The target is a DUF1877 family protein from Neisseriaceae.

Target sequence: MGMYAEYRAYDDERLAQLKKMNLDDLYDAFEEENEDDSVPVVDVDKMWDALHFILTGVSASEPIEDDLLSIAIVGDKELIKDSEIFTAYIPADVLPKVVAAMEAVDFPAKIAEKPFSLLHKNDIYPSIWEEDDDDELEEIAEELSEHFENLLEFYRECAANQYNVAISIC

Starting antibody Fv, with heavy (HC) and light (LC) chains each numbered sequentially: VH: EVHLQQSGPELVKPGASVKMSCKTSGYSFRRLAMHWMKQSHGKSLEWIGGIRLNTRSTTYNQKFKVRATLTVGRSSSTAYMDLRSLTSEDSAVYYCVREGLLRGFALNVWGAGTTVTVSS VL: DIVLTQSPGSLTVSLGQRATISCRASESLTYLKSVFLHWYQQKPGQSPKLLIYRASSPPFGIPARFNGSGSGTDFALTINPVEADDVATYFCQQSLGVHATFGGGTKLEIK

Structure prediction before any mutation:
Amino acid sequence: MGMYAEYRAYDDERLAQLKKMNLDDLYDAFEEENEDDSVPVVDVDKMWDALHFILTGVSASEPIEDDLLSIAIVGDKELIKDSEIFTAYIPADVLPKVVAAMEAVDFPAKIAEKPFSLLHKNDIYPSIWEEDDDDELEEIAEELSEHFENLLEFYRECAANQYNVAISIC
Amino acid sequence: EVHLQQSGPELVKPGASVKMSCKTSGYSFRRLAMHWMKQSHGKSLEWIGGIRLNTRSTTYNQKFKVRATLTVGRSSSTAYMDLRSLTSEDSAVYYCVREGLLRGFALNVWGAGTTVTVSS
Amino acid sequence: DIVLTQSPGSLTVSLGQRATISCRASESLTYLKSVFLHWYQQKPGQSPKLLIYRASSPPFGIPARFNGSGSGTDFALTINPVEADDVATYFCQQSLGVHATFGGGTKLEIK
């Protein structure tokens, strides 16, 4: 169970349509897109809070205004005002800066600075950081690195094509 | 409308393994998880684990982790649970359940259950 | 794991009366504007059926006499008025944790 974070690419026209939807219509649109693979999507599973904490030093529940690495995980602007779930977006003209900030990150060094005991101490979602099996801890660290790289590659493609990125955590 | 068709009842001896199936119809395997639940007679539900249908990523309840294996056959639209080293405490009804995106990931589509009886 | 404690364990009411079932969580189920507590109805011999999602929202087709409430750690399901078709066991369930957990159940009977 738990909350998954999804990152979806949209041109300006489609983003404007999404902003006008209620939550039920938004999820109907996402289900249709998932059925026909019509929209590029990256999914970081339950790792969004850990990625944010590793990159910025604080939980995703406390977004850092104007921090490009915080924006990379939780977005720049609210997508659906007063939504019952978290929705945000990154404008297309911000993505080149986000890509540059992510490319400057030495992610192995960032993980080393934030051992899983520190994630546990800071109550980082989904609260799996006390695992004592070394093989499972290594698998989680590999998962985090893969999500970072997949998201960076996705943002490179979005920047090159002038797409906006919509974000949902639910 | 998604429908889940579970395999029939199992009568097995202690120490055996059972492999249950859950065939989905009517919908894509995209971005949703299939979950497996145990319900002993007269008791509440226990979550065994979940598998994400698009990635095959699995998560297990620690209680079941060494004895349960969750898999999917995407071409057959079928999820499977292999439960090993059965004891009389494993006699229960086992449900497959899909989460629904629109409902805040509530468990909105349930199979009819597979009854497993472990005879001593 | 998040522990859910339901009360009462069983409840007997007359037709037309109000039934109230409580569910208490060991930690808050409100996170990032969302509530991760759901209610299920299980009639004898049947699989569970989603009754209320996100504490208070009924799926399409659920009668208006079923009402969910609560936030944080304290939740309730109210059935008013109780009808004969409501004889069942009711479970709360949380979806916030990686490990889903259920309340112990409340068996509703009609006198």

All structures and binding effects here were predicted and scored in silico, not measured.

The first variant, LC S95I, scored far below the starting design. The serine in CDR-L3 had rested against target M1 and shared a backbone hydrogen bond with target G2. With isoleucine, the model could not place the antibody reliably, suggesting little room for a branched side chain beside the target's N-terminus.

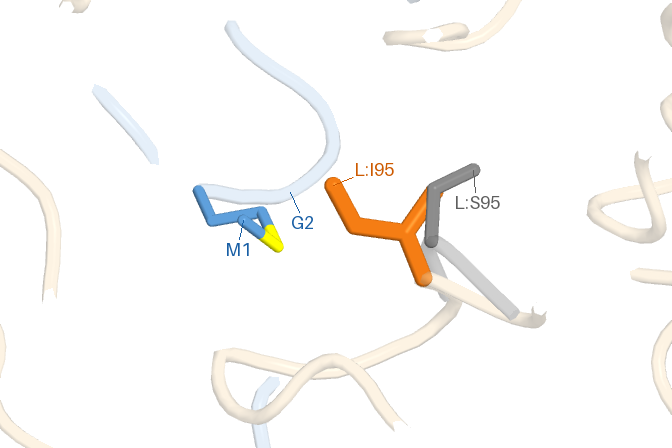
LC S95I beside target M1 and G2, with the old side chain gray, the new one orange and target residues blue. Throughout, dashed lines are the polar contacts of just the one model drawn; some don't hold up in repeat predictions, and the text doesn't count them.

HC F105R outperformed the starting design in silico by a wide margin and became the best design so far. The phenylalanine in CDR-H3 had lain against target Y4 and C170. Arginine kept the Y4 contact and hydrogen-bonded to the C170 backbone, probably benefiting from a long stem that can pack and a polar tip that can bond. Elsewhere, HC S28 and LC G97 gained hydrogen bonds to target E35 and G2, respectively.

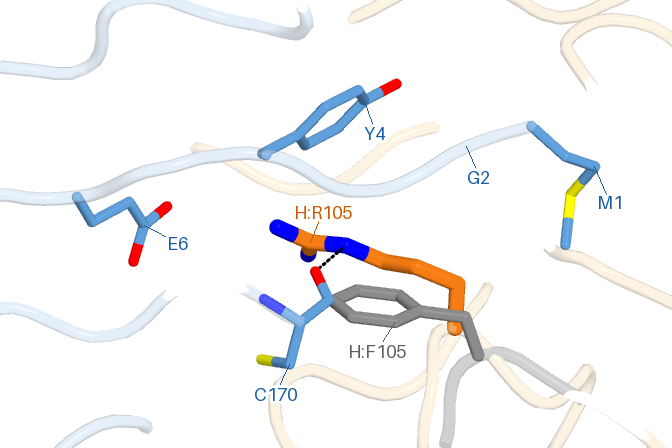
HC F105R with target Y4, E6 and C170.

HC R103F + LC Y31L + LC S57K was superior by the score, and all three substitutions were carried forward. LC K57 formed a salt bridge with target E84, which the serine had only grazed. LC L31 kept the tyrosine's contacts with target M3, W48 and Y125 but gave up its hydrogen bond to D49. HC position 103 lost its contact with target Y27, and LC K33 its bridge to target E78. The new charge pair may have helped, though no substitution was tested alone.

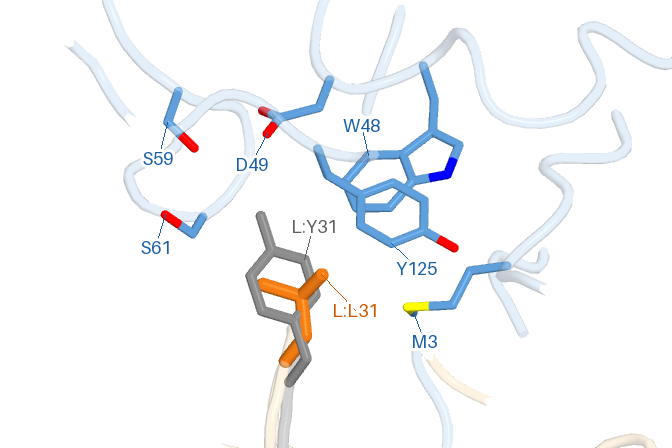
LC Y31L among target M3, W48, D49 and Y125.

HC S28N + LC L32M + LC F36K scored above that design and replaced it. Like the leucine, LC M32 touched target W48, S61, F86 and I169, but it traded M3 for A60 and added a backbone hydrogen bond with F86. Its flexibility may suit this largely hydrophobic patch. LC K36 still touched target M3, and LC K33 regained its bridge to target E78, while HC N28 lost the serine's hydrogen bonds to target E31 and E35.

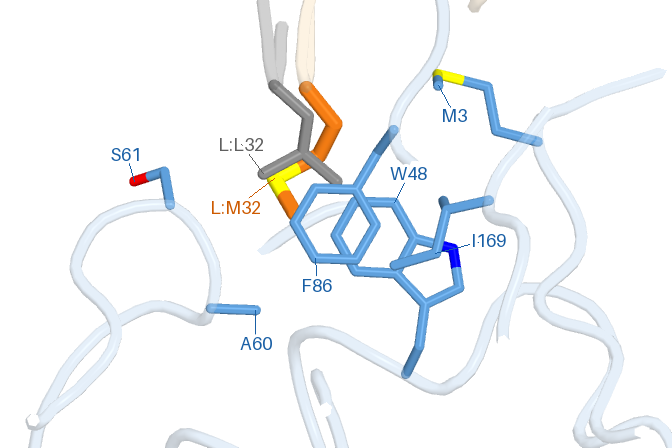
LC L32M with target W48, A60, S61, F86 and I169.

HC N28H + HC R31F + LC S34E underperformed badly in silico, and no dependable binding arrangement emerged. HC R31 had contacted target N34 and V41 and formed a salt bridge with D43, which phenylalanine cannot do. LC S34 had sat near target E84, where a glutamate could be repelled. Either change might have contributed.

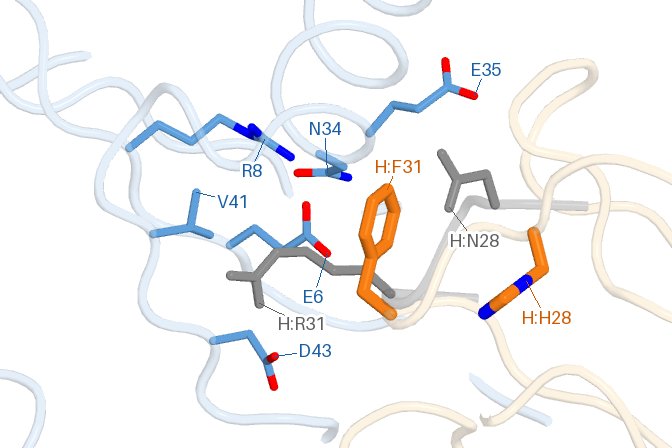
HC R31F and HC N28H, laid onto the earlier design's pose, near target N34, E35, V41 and D43.

With HC S57R + HC L101I + LC G97A, the score was essentially unchanged, so the best design so far stood. HC R57 reached target E143 for a new salt bridge, while HC I101 kept only Y27 of the leucine's target contacts, Y27, F30 and E31. LC position 97 stayed in faint contact with target M1 and G2. Gain and loss may have cancelled.

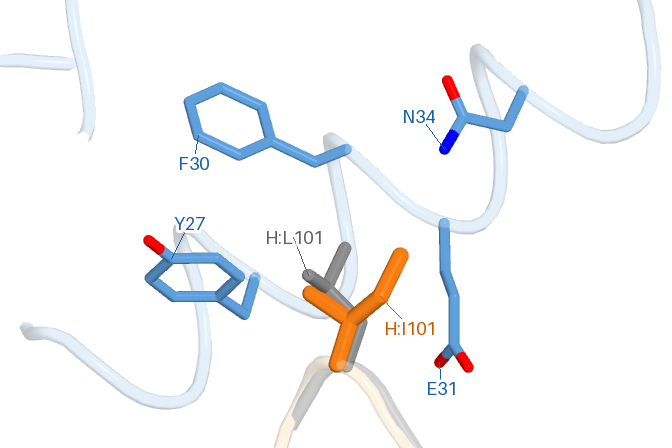
HC L101I beside target Y27, F30 and E31.

HC F29L + LC L31V + LC K33Y was far inferior by the score. The smaller HC L29 no longer reached target E31 and N34, and LC V31 lost target Y125. LC Y33 exchanged the bridge to target E78 for contact with F86, and LC M32 slipped off target I169. The new aromatic contact apparently could not offset these losses.

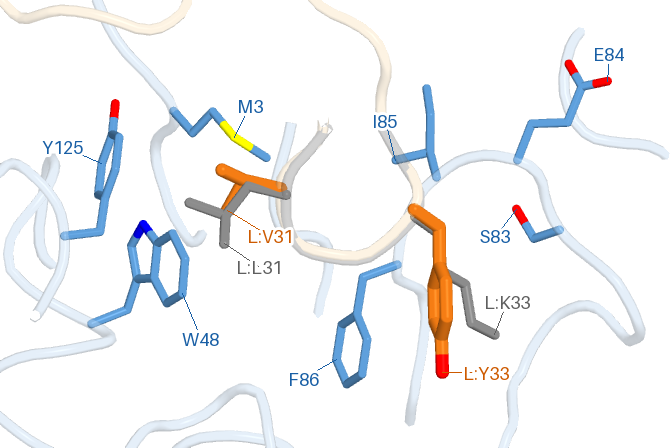
LC K33Y and LC L31V with target M3, W48, F86 and Y125.

HC R31Y + HC R52V + LC R54V scored below the best design so far. The arginines had formed salt bridges with the target: HC R31 with D43, HC R52 with D43 and D45, and LC R54 with E84. HC Y31 touched target E6 and N34, HC V52 made no lasting contact, and LC V54 simply leaned on target E84. LC M32 also lost target I169 and its F86 hydrogen bond. Removing so much positive charge opposite an acidic surface was a plausible cause.

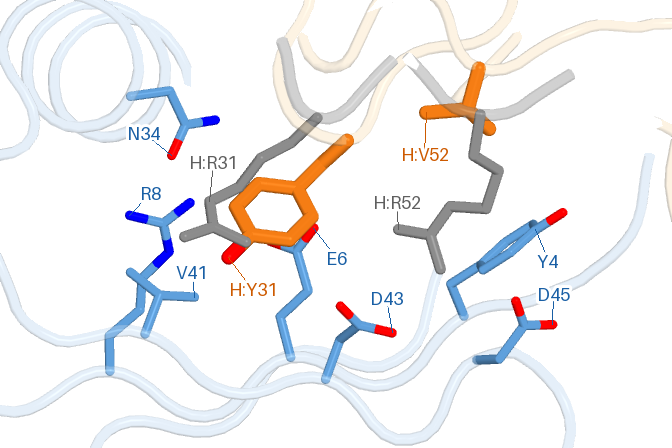
HC R31Y and HC R52V near target E6, N34, D43 and D45.

LC L31I + LC K33L + LC A100L fell far below the best design so far. LC I31 preserved the leucine's contacts, but LC L33 could not bridge to target E78. Despite its size, LC L100 touched target M1 less than alanine had, and HC L107 lost M1 too, hinting at crowding there. LC M32 again lost target I169 and the F86 hydrogen bond.

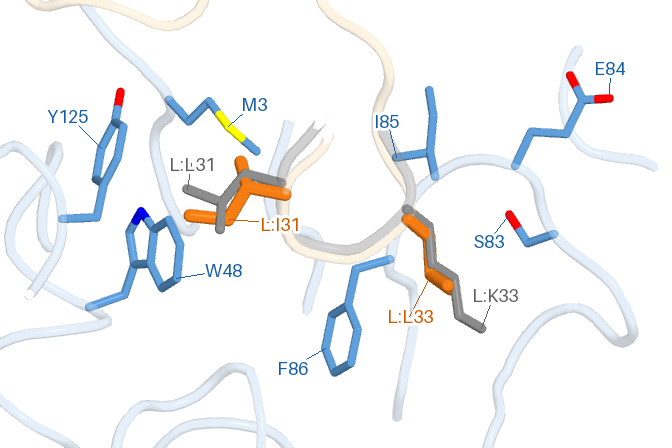
LC L31I and LC K33L with target M3, W48, F86 and Y125.

HC R31Q + LC L31K + LC L96Y underperformed in silico. HC Q31 hydrogen-bonded to target N34 but lost V41 and the D43 bridge. LC K31 kept the leucine's contacts and added a bridge to target D49, while LC Y96 reproduced the old contacts with target M3 and Y125. Losing the arginine, or placing a charge among hydrophobic residues, may have outweighed the new bonds.

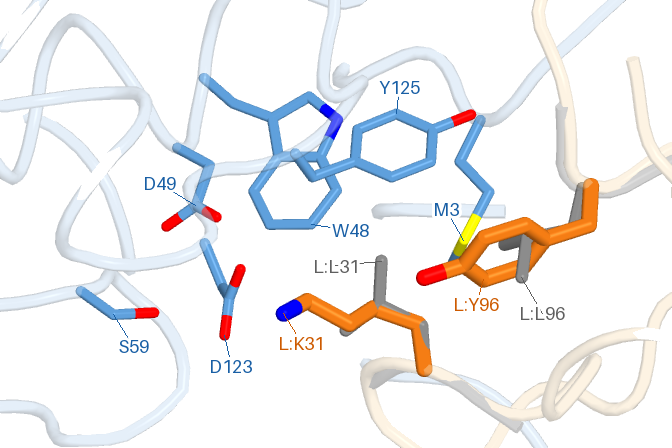
LC L31K and LC L96Y with target M3, W48, D49 and Y125.

HC L101M + LC S34Y + LC K36Y proved greatly inferior by the score. HC M101 lost target F30, and LC Y36 touched target M3 as lysine had. LC Y34 gained hydrogen bonds to the target backbone at S83 and I85, and HC R31 gained bridges to target E6 and E31. Yet LC M32 lost target I169 and its F86 hydrogen bond, so the added bulk may have disturbed CDR-L1.

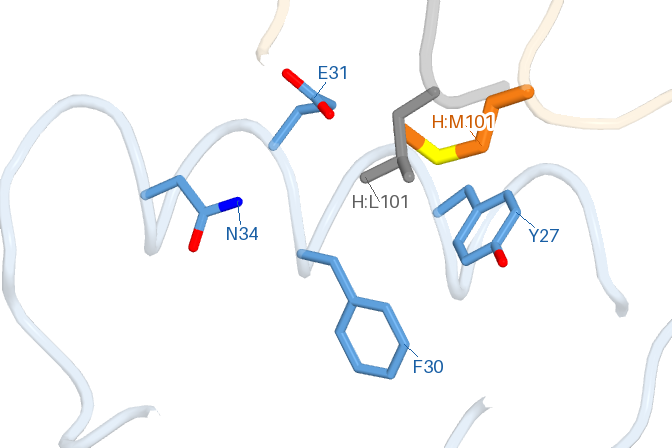
HC L101M beside target Y27, F30 and E31.

HC R31L + HC N54S + LC L31W also scored far lower. HC L31 retained only target V41, HC position 54 lost its faint contact with target D43, and LC W31 lost target Y125. The neighbors suffered too: LC M32 lost target I169 and the F86 hydrogen bond, and LC K33 its bridge to target E78. Tryptophan may have been too large for the site.

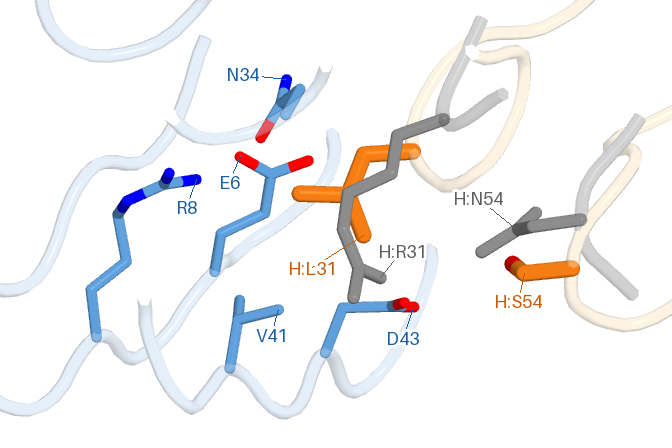
HC R31L and HC N54S near target N34, V41 and D43.

HC R52Y + HC L101P + LC V98L scored about level with the best design so far and was not adopted. HC Y52 gave up the bridges to target D43 and D45 but hydrogen-bonded to Y4, and HC P101 kept only target Y27. LC L98 held the valine's contacts with target M1, K46 and P126 and also reached I128, while HC F103 picked up target L23 and L26. The added hydrophobic contact may have compensated for the lost bridges.

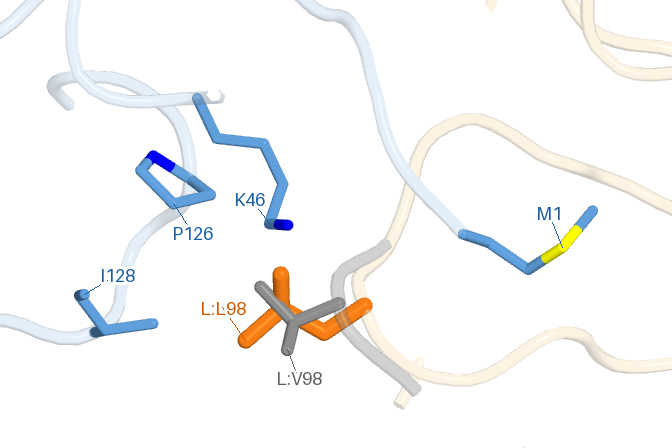
LC V98L with target M1, K46, P126 and I128.

HC F29L + LC L31D + LC S95E underperformed heavily in silico. LC D31 lost target W48 and Y125, as might be expected of a short, charged side chain in a hydrophobic site. HC L29 lost target N34 and only brushed E31. LC E95 kept the backbone bond to target G2 and touched M1, so its contacts revealed no obvious fault.

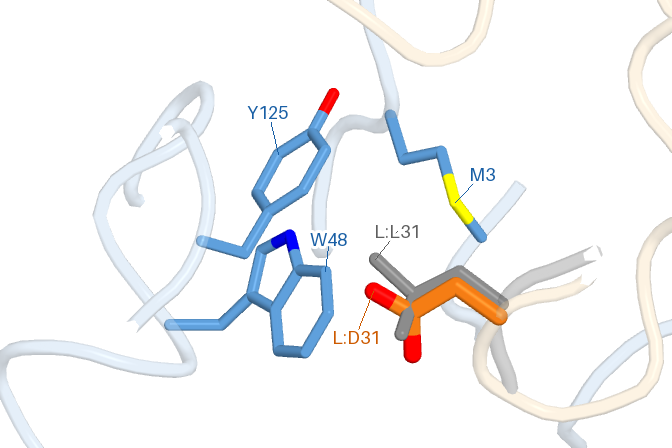
LC L31D with target M3, W48 and Y125.

HC N28K + HC R105F + LC M32W scored far below the best design so far. In that design, HC R105 had also formed a salt bridge with target E6. Phenylalanine lost this bridge, the target Y4 contact and the C170 hydrogen bond, consistent with the earlier single substitution. LC W32 lost target I169 and the F86 hydrogen bond, while HC position 28 remained marginal beside target E35.

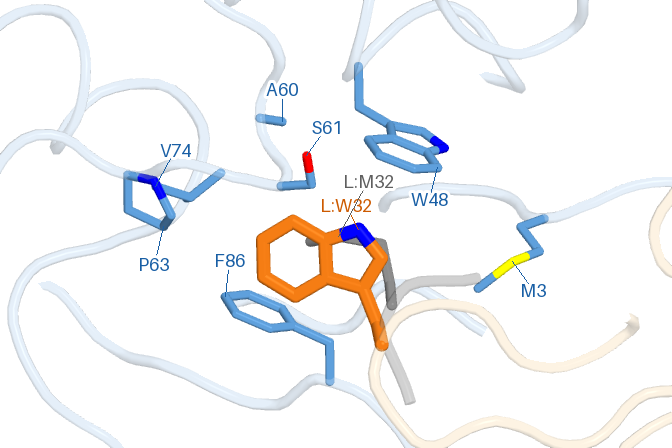
LC M32W with target W48, A60, S61 and F86.

The best design overall was the fourth variant, carrying HC S28N + R103F + F105R and LC Y31L + L32M + F36K + S57K. It scored far above the start, with a confidently predicted interface.

Final sequence: VH: EVHLQQSGPELVKPGASVKMSCKTSGYNFRRLAMHWMKQSHGKSLEWIGGIRLNTRSTTYNQKFKVRATLTVGRSSSTAYMDLRSLTSEDSAVYYCVREGLLFGRALNVWGAGTTVTVSS VL: DIVLTQSPGSLTVSLGQRATISCRASESLTLMKSVKLHWYQQKPGQSPKLLIYRASKPPFGIPARFNGSGSGTDFALTINPVEADDVATYFCQQSLGVHATFGGGTKLEIK

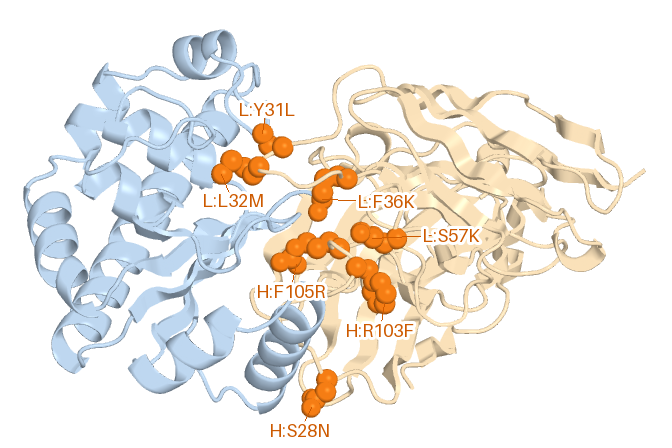
The final complex, with the target pale blue, the binder pale orange and side chains that differ from the start as orange spheres.

For this target, the predictions favor positive charge facing its acidic residues. The clearest case is arginine at HC 105, by target Y4, E6 and C170. Evidence from combined substitutions also supports HC R31 opposite target D43, LC K33 opposite target E78, and LC R54 and K57 opposite target E84. The bridges from HC R52 appear more replaceable.

The predictions also favor medium-sized hydrophobic side chains in CDR-L1, with leucine at LC 31 against target M3, W48 and Y125, and methionine at LC 32 against target W48, F86 and I169. They support keeping phenylalanine at HC 29, and small residues at LC 95 and 100 beside the target's N-terminus. They disfavor tryptophan at LC 31 or 32, charge at LC 31, and new contacts that come at the cost of the hold LC M32 has on the target.